# Minibinder design against Bardet-Biedl syndrome 4

The starting design was a 77-residue, four-helix minibinder set against a mostly helical stretch of Bardet-Biedl syndrome 4. Every structure, and the effect of every mutation, came from computer prediction rather than measurement.

Target sequence: YIRKDYETCKAIIKEQLHETQGMCEYAVYVQALIMRLEGKIQHSLELFQSCAILNPQSSDNLKQVARSLFLLGKHKAAIEVYNEAARLNQKDWEISHNLGVCYIYTKDFRSVSAASAQ

Starting sequence: ENLFERLRRENPGNAREIFRVLFEIARRAEEAADGSREERRRAVRFAIRRLYDLLEEFRDNPVAQRILRQILRGIRN

In silico complex, binder last:
């Protein structure tokens, strides 16, 4: 076995699995987005959690879970999930912004300073 | 079992069109997320209208019908 061939094969398999799971997962993701806009926050959280199980490498899924948790008033849980989403995508400014908002609601002003610096 | 995978194999063009419309719905939903109640309602109406348009366009495709109705079921309630 050759390292180059192994990495190429792995990438092809991952892309095919992502595309297939992406279509299934994406339908649930879209449904959850719409339900949250309708105010069905708890149901949307359950659907976004299902998406995160299907695709655990997607920061978008974790970001949506955290947003639904925040809207339910579960700010500490939302912070934990936003931190995991940030590890997957460090360039997403929306995650840093939402962390800052969460820290304000938990009255942790030292953490707000760190989140805003990003 | 996986209806989207079956649709993609049997009718790749139909699958792409449905996926493209779902992308547009998602984009508008994200734009409305922090908006007013009116903006959120507009995004929901857009999504419902586009999903019904797809139901009509693909009414001769039972796999597409099942997928679209599954999405709409949670929204309509």
């Amino acid at each position: 076995y050759i390292r180059k061939d192994y990495e190429t094969c792995k990438a092809i398999i991952k892309e095919q699995l992502h595309e297939t799971q992406g279509m299934c997962e994406y339908a649930v993701y879209v449904q959850a987005l719409i339900m949250r806009l309708e105010g069905k926050i708890q149901h949307s959280l359950e659907l976004f959690q299902s998406c995160a199980i299907l695709n655990p490498q997607s920061s978008d899924n974790l970001k949506q879970v955290a947003r639904s948790l925040f809207l339910l008033g579960k700010h500490k849980a939302a912070i934990e999930v936003y931190n995991e989403a940030a590890r997957l995508n460090q360039k997403d400014w929306e995650i840093s912004h939402n962390l800052g908002v969460c820290y304000i609601y938990t009255k942790d002003f030292r953490s707000v300073s760190a989140a805003s610096a990003q | 079992e996986n209806l989207f995978e079956r649709l993609r194999r049997e009718n790749p063009g139909n699958a792409r069109e449905i996926f493209r419309v779902l992308f547009e719905i998602a984009r508008r939903a994200e734009e409305a997320a922090d908006g007013s109640r009116e903006e959120r309602r507009r995004a929901v109406r857009f999504a419902i209208r586009r999903l019904y348009d797809l139901l009509e366009e693909f009414r001769d495709n039972p796999v597409a019908q099942r997928i679209l109705r599954q999405i709409l079921r949670g929204i309509r309630n």

The binder's second helix lay along target Y26, V30, L33 and I34, with binder E30 reaching target Q64 and R67. Its third helix covered target I34, L37 and E38, while its first and fourth met target A27 and its tail bonded to target K40. Each trial mutated the working design, meaning the best one so far.

Trial 1. With A26->E in the second helix, the binder was predicted to bind better. The alanine had only grazed target Y26, V30 and L33. Glutamate hydrogen-bonded to target Y26 and lay against Y26, Y29 and L33, probably because it had the length to reach them and a carboxylate suited to a tyrosine hydroxyl. The mutation entered the working design.

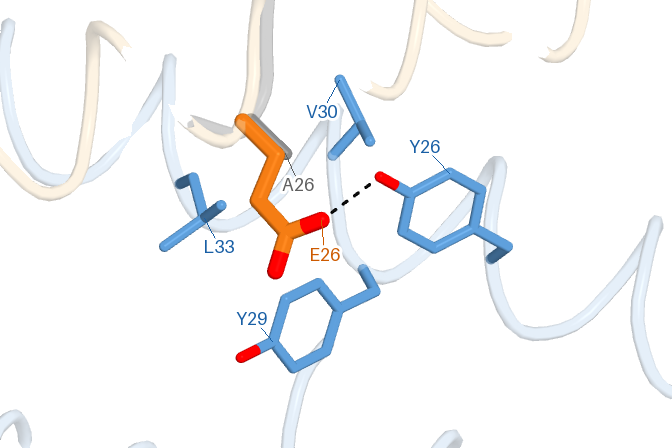
A26->E with target Y26, Y29, V30 and L33, showing the old side chain in gray, the new one in orange and target residues in blue. Only one of the repeated predictions is pictured each time, with dashes for its possible hydrogen bonds; only those that persist from model to model count as bonds in the text.

Trial 2. Once D34->E was introduced in a loop, the predicted interaction persisted about unaltered. The aspartate had formed a salt bridge with target R67, whereas the longer glutamate found no stable partner. New packing by binder R16 and F23 may have offset the loss. D34 stayed.

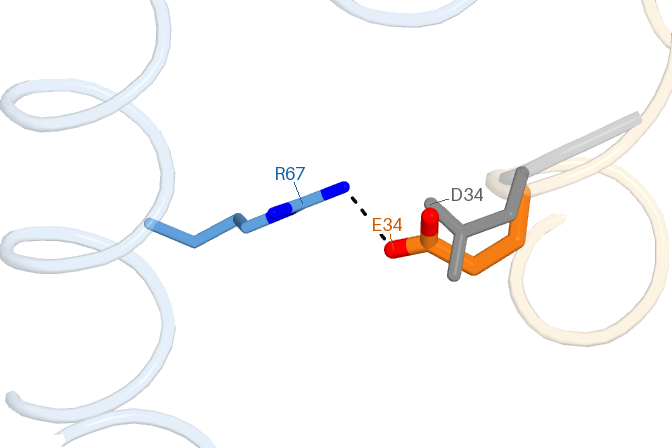
D34->E with target R67, the old binder overlaid on the new pose.

Trial 3. The variant with F4->H and E26->A was a worse predicted binder than the working design. In the first helix, histidine lost the phenylalanine's packing on target M23, while alanine gave up the hydrogen bond and close fit at target Y26. Given trial 1, the reversion could explain the drop alone, leaving the histidine's share unknown. Neither was kept.

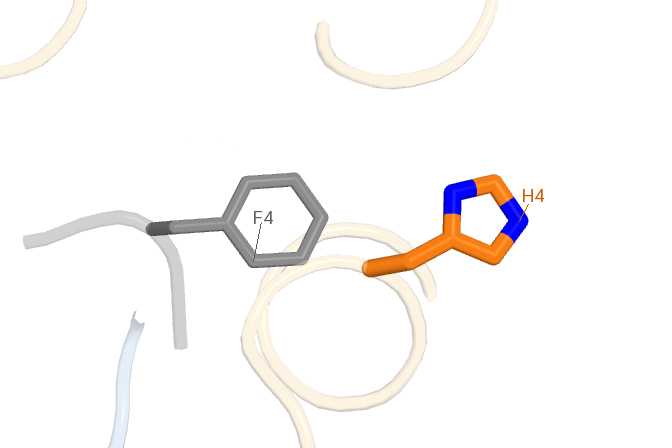
F4->H, the old binder overlaid on the new pose, with no target residue close enough to draw.

Trial 4. When the binder took on A47->R and R76->Q, the result was a large predicted loss of binding. The model could not place the variant reliably. Binder A47, in the third helix, had rested on target I34, and R76, in the tail, had made a backbone hydrogen bond with target E38. A bulky, charged arginine plausibly crowded I34, but neither mutation was tested alone. Both were dropped.

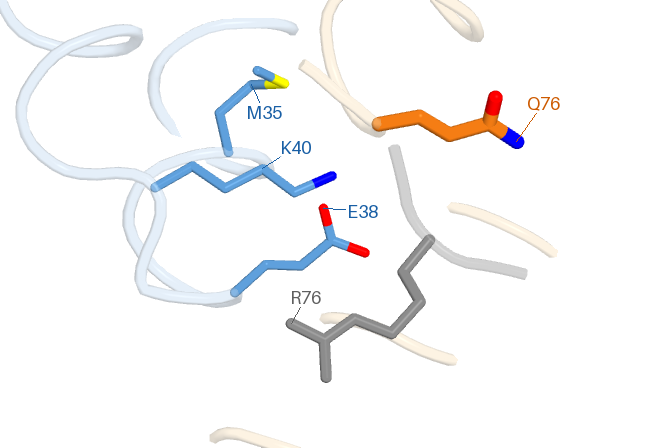
R76->Q with target M35, E38 and K40, the variant overlaid on the earlier pose.

Trial 5. N2->Q with E26->Y probably left the binder holding the target far less tightly. No dependable pose emerged. Binder N2, near the N-terminus, had only brushed target C24, whereas E26 had been bonded to target Y26. A rigid ring may have fitted poorly among the target's tyrosines, though the mutation at position 2 could also have contributed. The pair was discarded.

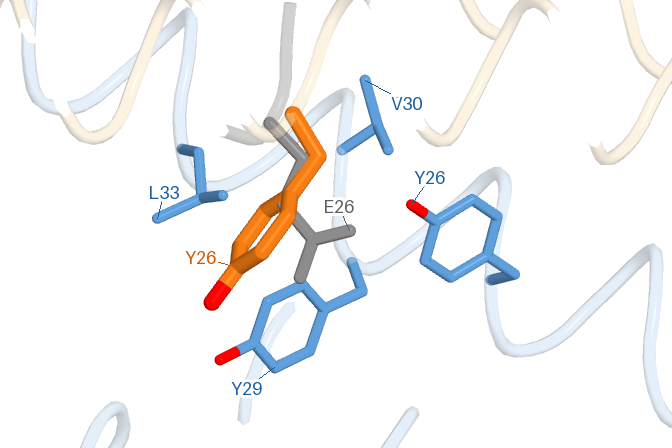
E26->Y with target Y26, Y29, V30 and L33.

Trial 6. With E1->S and F23->H installed, the binder proved superior in the prediction. The N-terminal glutamate had held no lasting contact, and serine just brushed target H18 and G22. In the second helix, histidine skimmed target Y26 as phenylalanine had. Binder I71 gained packing on target V30 while I25 lost it. These small shifts did not explain the gain or show which mutation caused it. Both joined E26 in the working design.

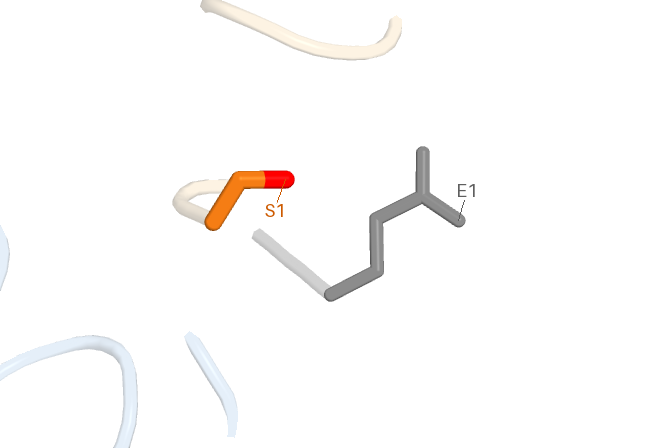
E1->S, the old binder overlaid on the new pose, with no target residue close enough to draw.

Trial 7. When A15->Y was introduced into the second helix, predicted binding stayed about the same. Tyrosine reached target E15 and M23, where alanine had made no steady contact. However, the pose shifted, and binder Q70 and I71 lost their hold on target Q31. The added packing seemed to be a trade, and A15 stayed.

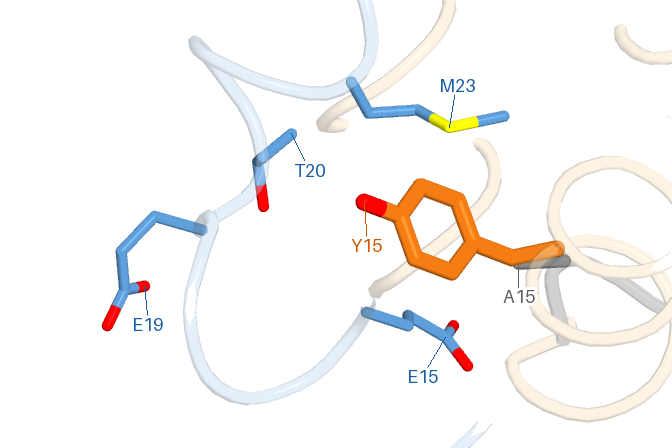
A15->Y with target E15, E19, T20 and M23, the old binder overlaid on the new pose.

Trial 8. Once R45->E was made in the third helix, the modelled interaction remained about as strong. Neither side chain engaged the target steadily, which probably explained why reversing the charge mattered so little. Extra packing by the first helix brought no net benefit. R45 was retained.

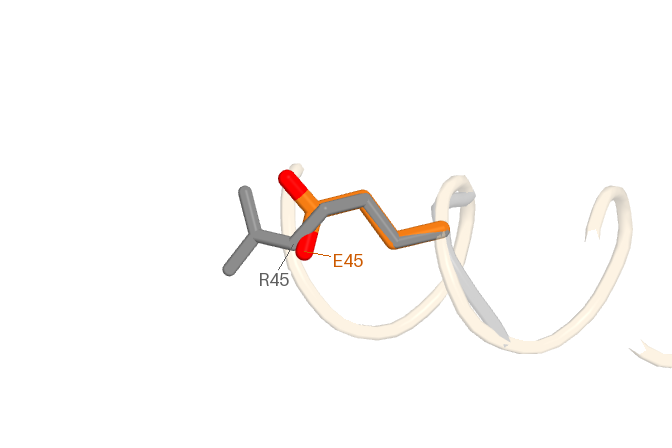
R45->E, the old binder overlaid on the new pose, with no target residue close enough to draw.

Trial 9. The variant with N2->I and I71->L was a far worse predicted binder. In the fourth helix, leucine kept the isoleucine's contacts with target A27 and Q31 but missed V30. Position 2 went from grazing target G22 to grazing D60. The pose moved, and hydrogen bonds to target Q31 and K40 disappeared. Leucine's different branching may have been responsible, but N2 had also been mutated in trial 5, so its role remained open. Neither was kept.

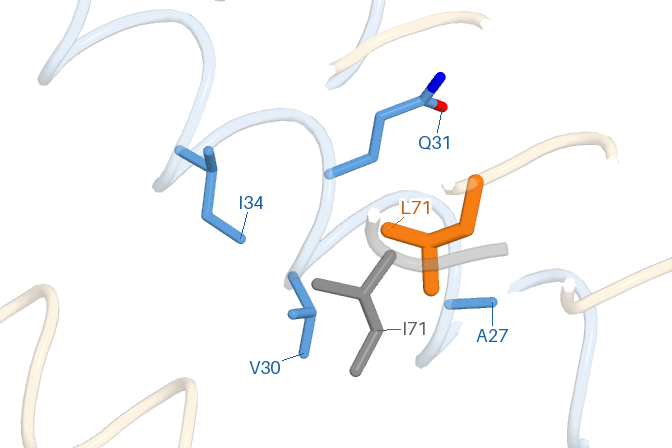
I71->L with target A27, V30, Q31 and I34.

Trial 10. Taking on R40->Y in the third helix brought a large loss of predicted binding. The arginine had lain against target L37, and the tyrosine variant had no reliable placement. The site may have needed a flexible chain, a positive charge or both, and tyrosine offered neither. R40 stayed.

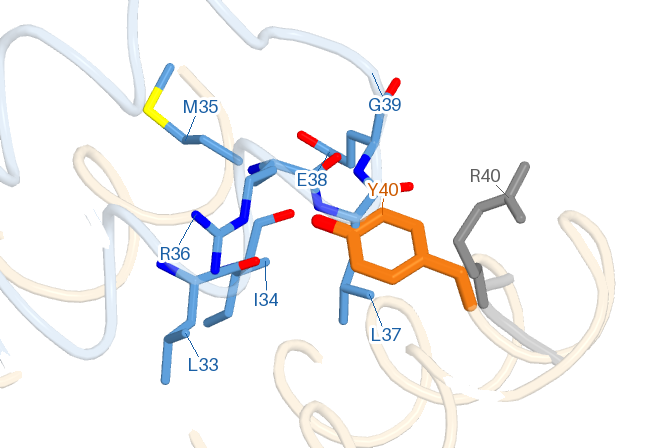
R40->Y with target residues L33 through G39, the variant overlaid on the earlier pose.

Trial 11. E5->D with E26->D probably left the binder holding the target about as tightly. Position 5, in the first helix, had no steady contact either way. At 26, the shorter aspartate lost target Y29 but kept the hydrogen bond to Y26 and the packing on Y26 and L33, suggesting that the carboxylate mattered more than the length. The working design was unchanged.

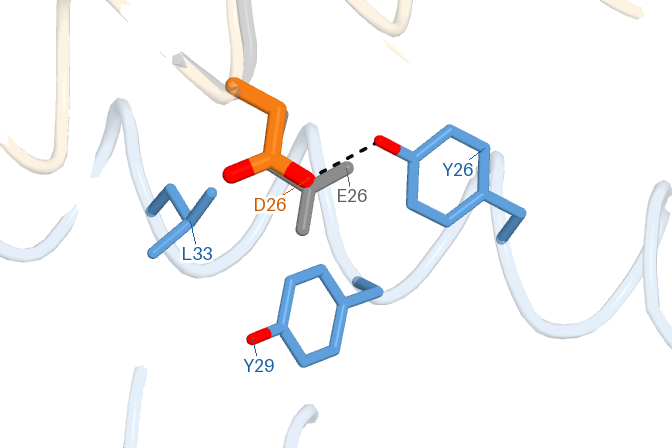
E26->D with target Y26, Y29 and L33, the old binder overlaid on the new pose.

Trial 12. With E26->R installed, the binder was predicted to be inferior. Arginine covered the same target residues, Y26, Y29 and L33, but hydrogen-bonded to Y29 instead of Y26. The bonds from binder E30 to target Q64 and from binder Q70 to target Q31 also vanished. Filling the space was apparently not enough without an acidic group. E26 stayed.

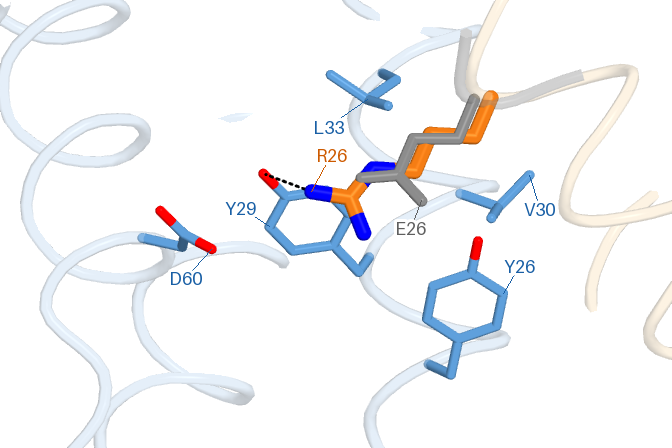
E26->R with target Y26, Y29, V30, L33 and D60.

Trial 13. When R73->T was introduced into the tail, computed binding stayed about level. Threonine preserved the backbone hydrogen bond with target Q31, which evidently did not need arginine's length or charge. The mutation was not carried forward.

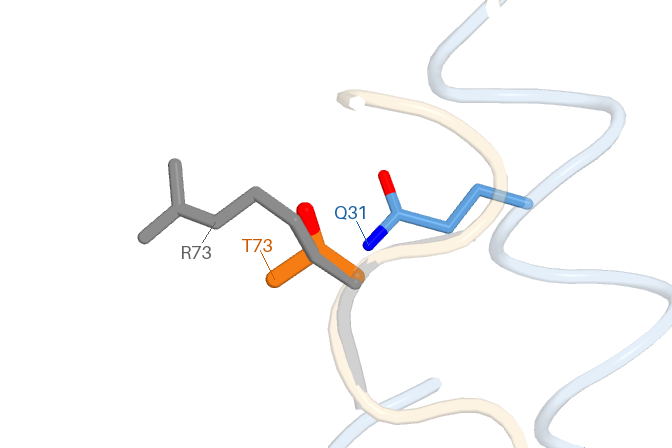
R73->T with target Q31, the old binder overlaid on the new pose.

Trial 14. Once I75->D was made in the tail, the predicted interaction persisted much as before. Packing on target I34 and M35 gave way to a backbone hydrogen bond with target K40, and binder R76 gained a salt bridge with target E38. Polar contacts seemed to compensate for the hydrophobic ones. I75 was retained.

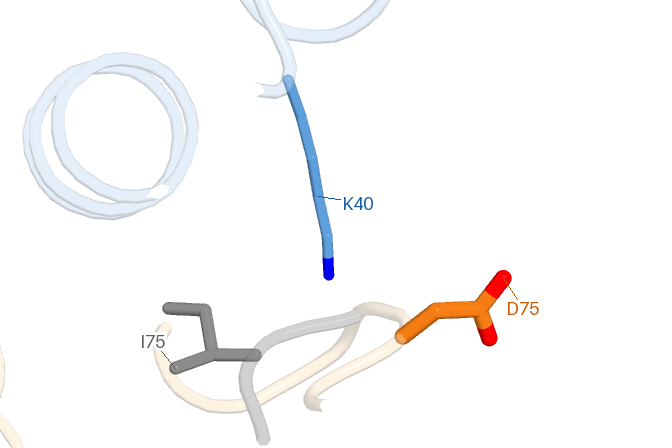
I75->D with target K40, the old binder overlaid on the new pose.

Trial 15. The R40->K variant was about as good a predicted binder as the working design. Lysine rested on target L37 as arginine had. Together with trial 10, this pointed to a preference for a long, flexible, basic side chain, without separating shape from charge. R40 stayed.

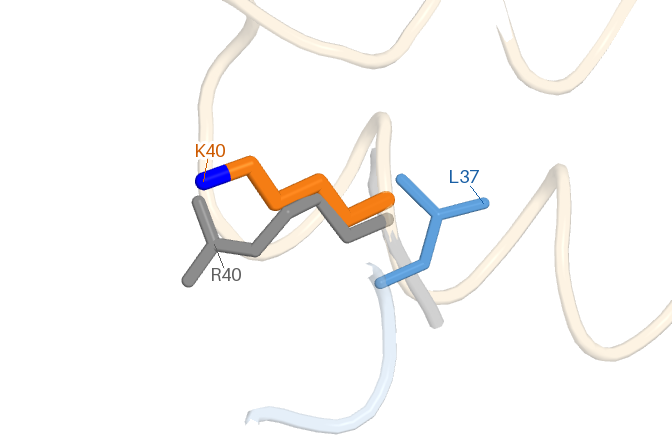
R40->K with target L37.

Trial 16. Taking on E5->G produced essentially no change in predicted binding. Neither residue held a contact with the target, so this first-helix position appeared tolerant, even of helix-weakening glycine. Binder R76 came near the like-charged target K40 without evident net cost. E5 stayed.

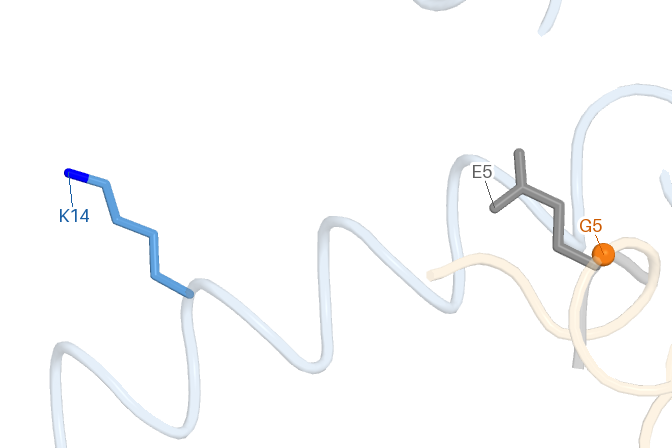
E5->G with target K14.

Trial 17. I67->V with R73->G probably left the binder holding the target less tightly. In the fourth helix, position 67 went from skimming target A27 to skimming M23. Glycine lost the backbone bond with target Q31 that arginine and threonine had made, and binder Q70 and G74 also lost hydrogen bonds. Glycine may have loosened the tail, though the valine's effect was not isolated. Both were dropped.

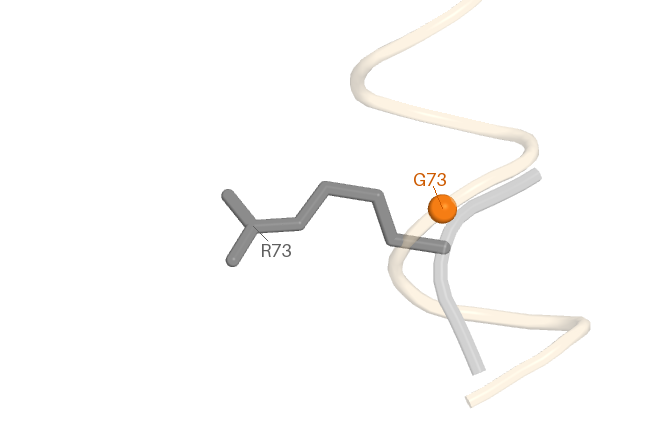
R73->G, the old binder overlaid on the new pose, with no target residue close enough to draw.

The best design overall came from trial 6 and carried E1->S, F23->H and A26->E. It was predicted to bind far better than the start, with a confidently modelled interface.

Final sequence: SNLFERLRRENPGNAREIFRVLHEIERRAEEAADGSREERRRAVRFAIRRLYDLLEEFRDNPVAQRILRQILRGIRN

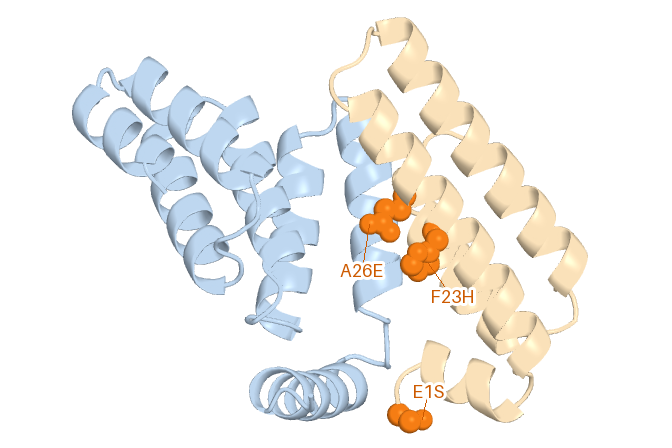
The final complex, with the target pale blue, the binder pale orange and side chains that differ from the start as orange spheres.

For this target, the predictions favored a hydrophobic interface with well-placed polar contacts. Binder F19, L22, I25, A29, V44, A47 and I71 covered the target helix from Y26 to E38, L3 and F4 covered target M23 and C24, and E30 held target Q64 and R67. Most of these were never varied. The clearest preferences were for an acidic residue at binder position 26, bonded to target Y26, and for arginine or lysine at 40, against target L37. Binder Q70 and the tail backbone added hydrogen bonds to target Q31, E38 and K40. S1 and H23 were favored as a pair, while positions 5, 45 and 75 tolerated the changes tried.

The predictions disfavored alanine or arginine at binder position 26 and tyrosine at 40. Mutations at 2, histidine at 4, tyrosine at 26, arginine at 47, leucine at 71 and glycine at 73 also warranted caution, although each was tested only alongside another mutation.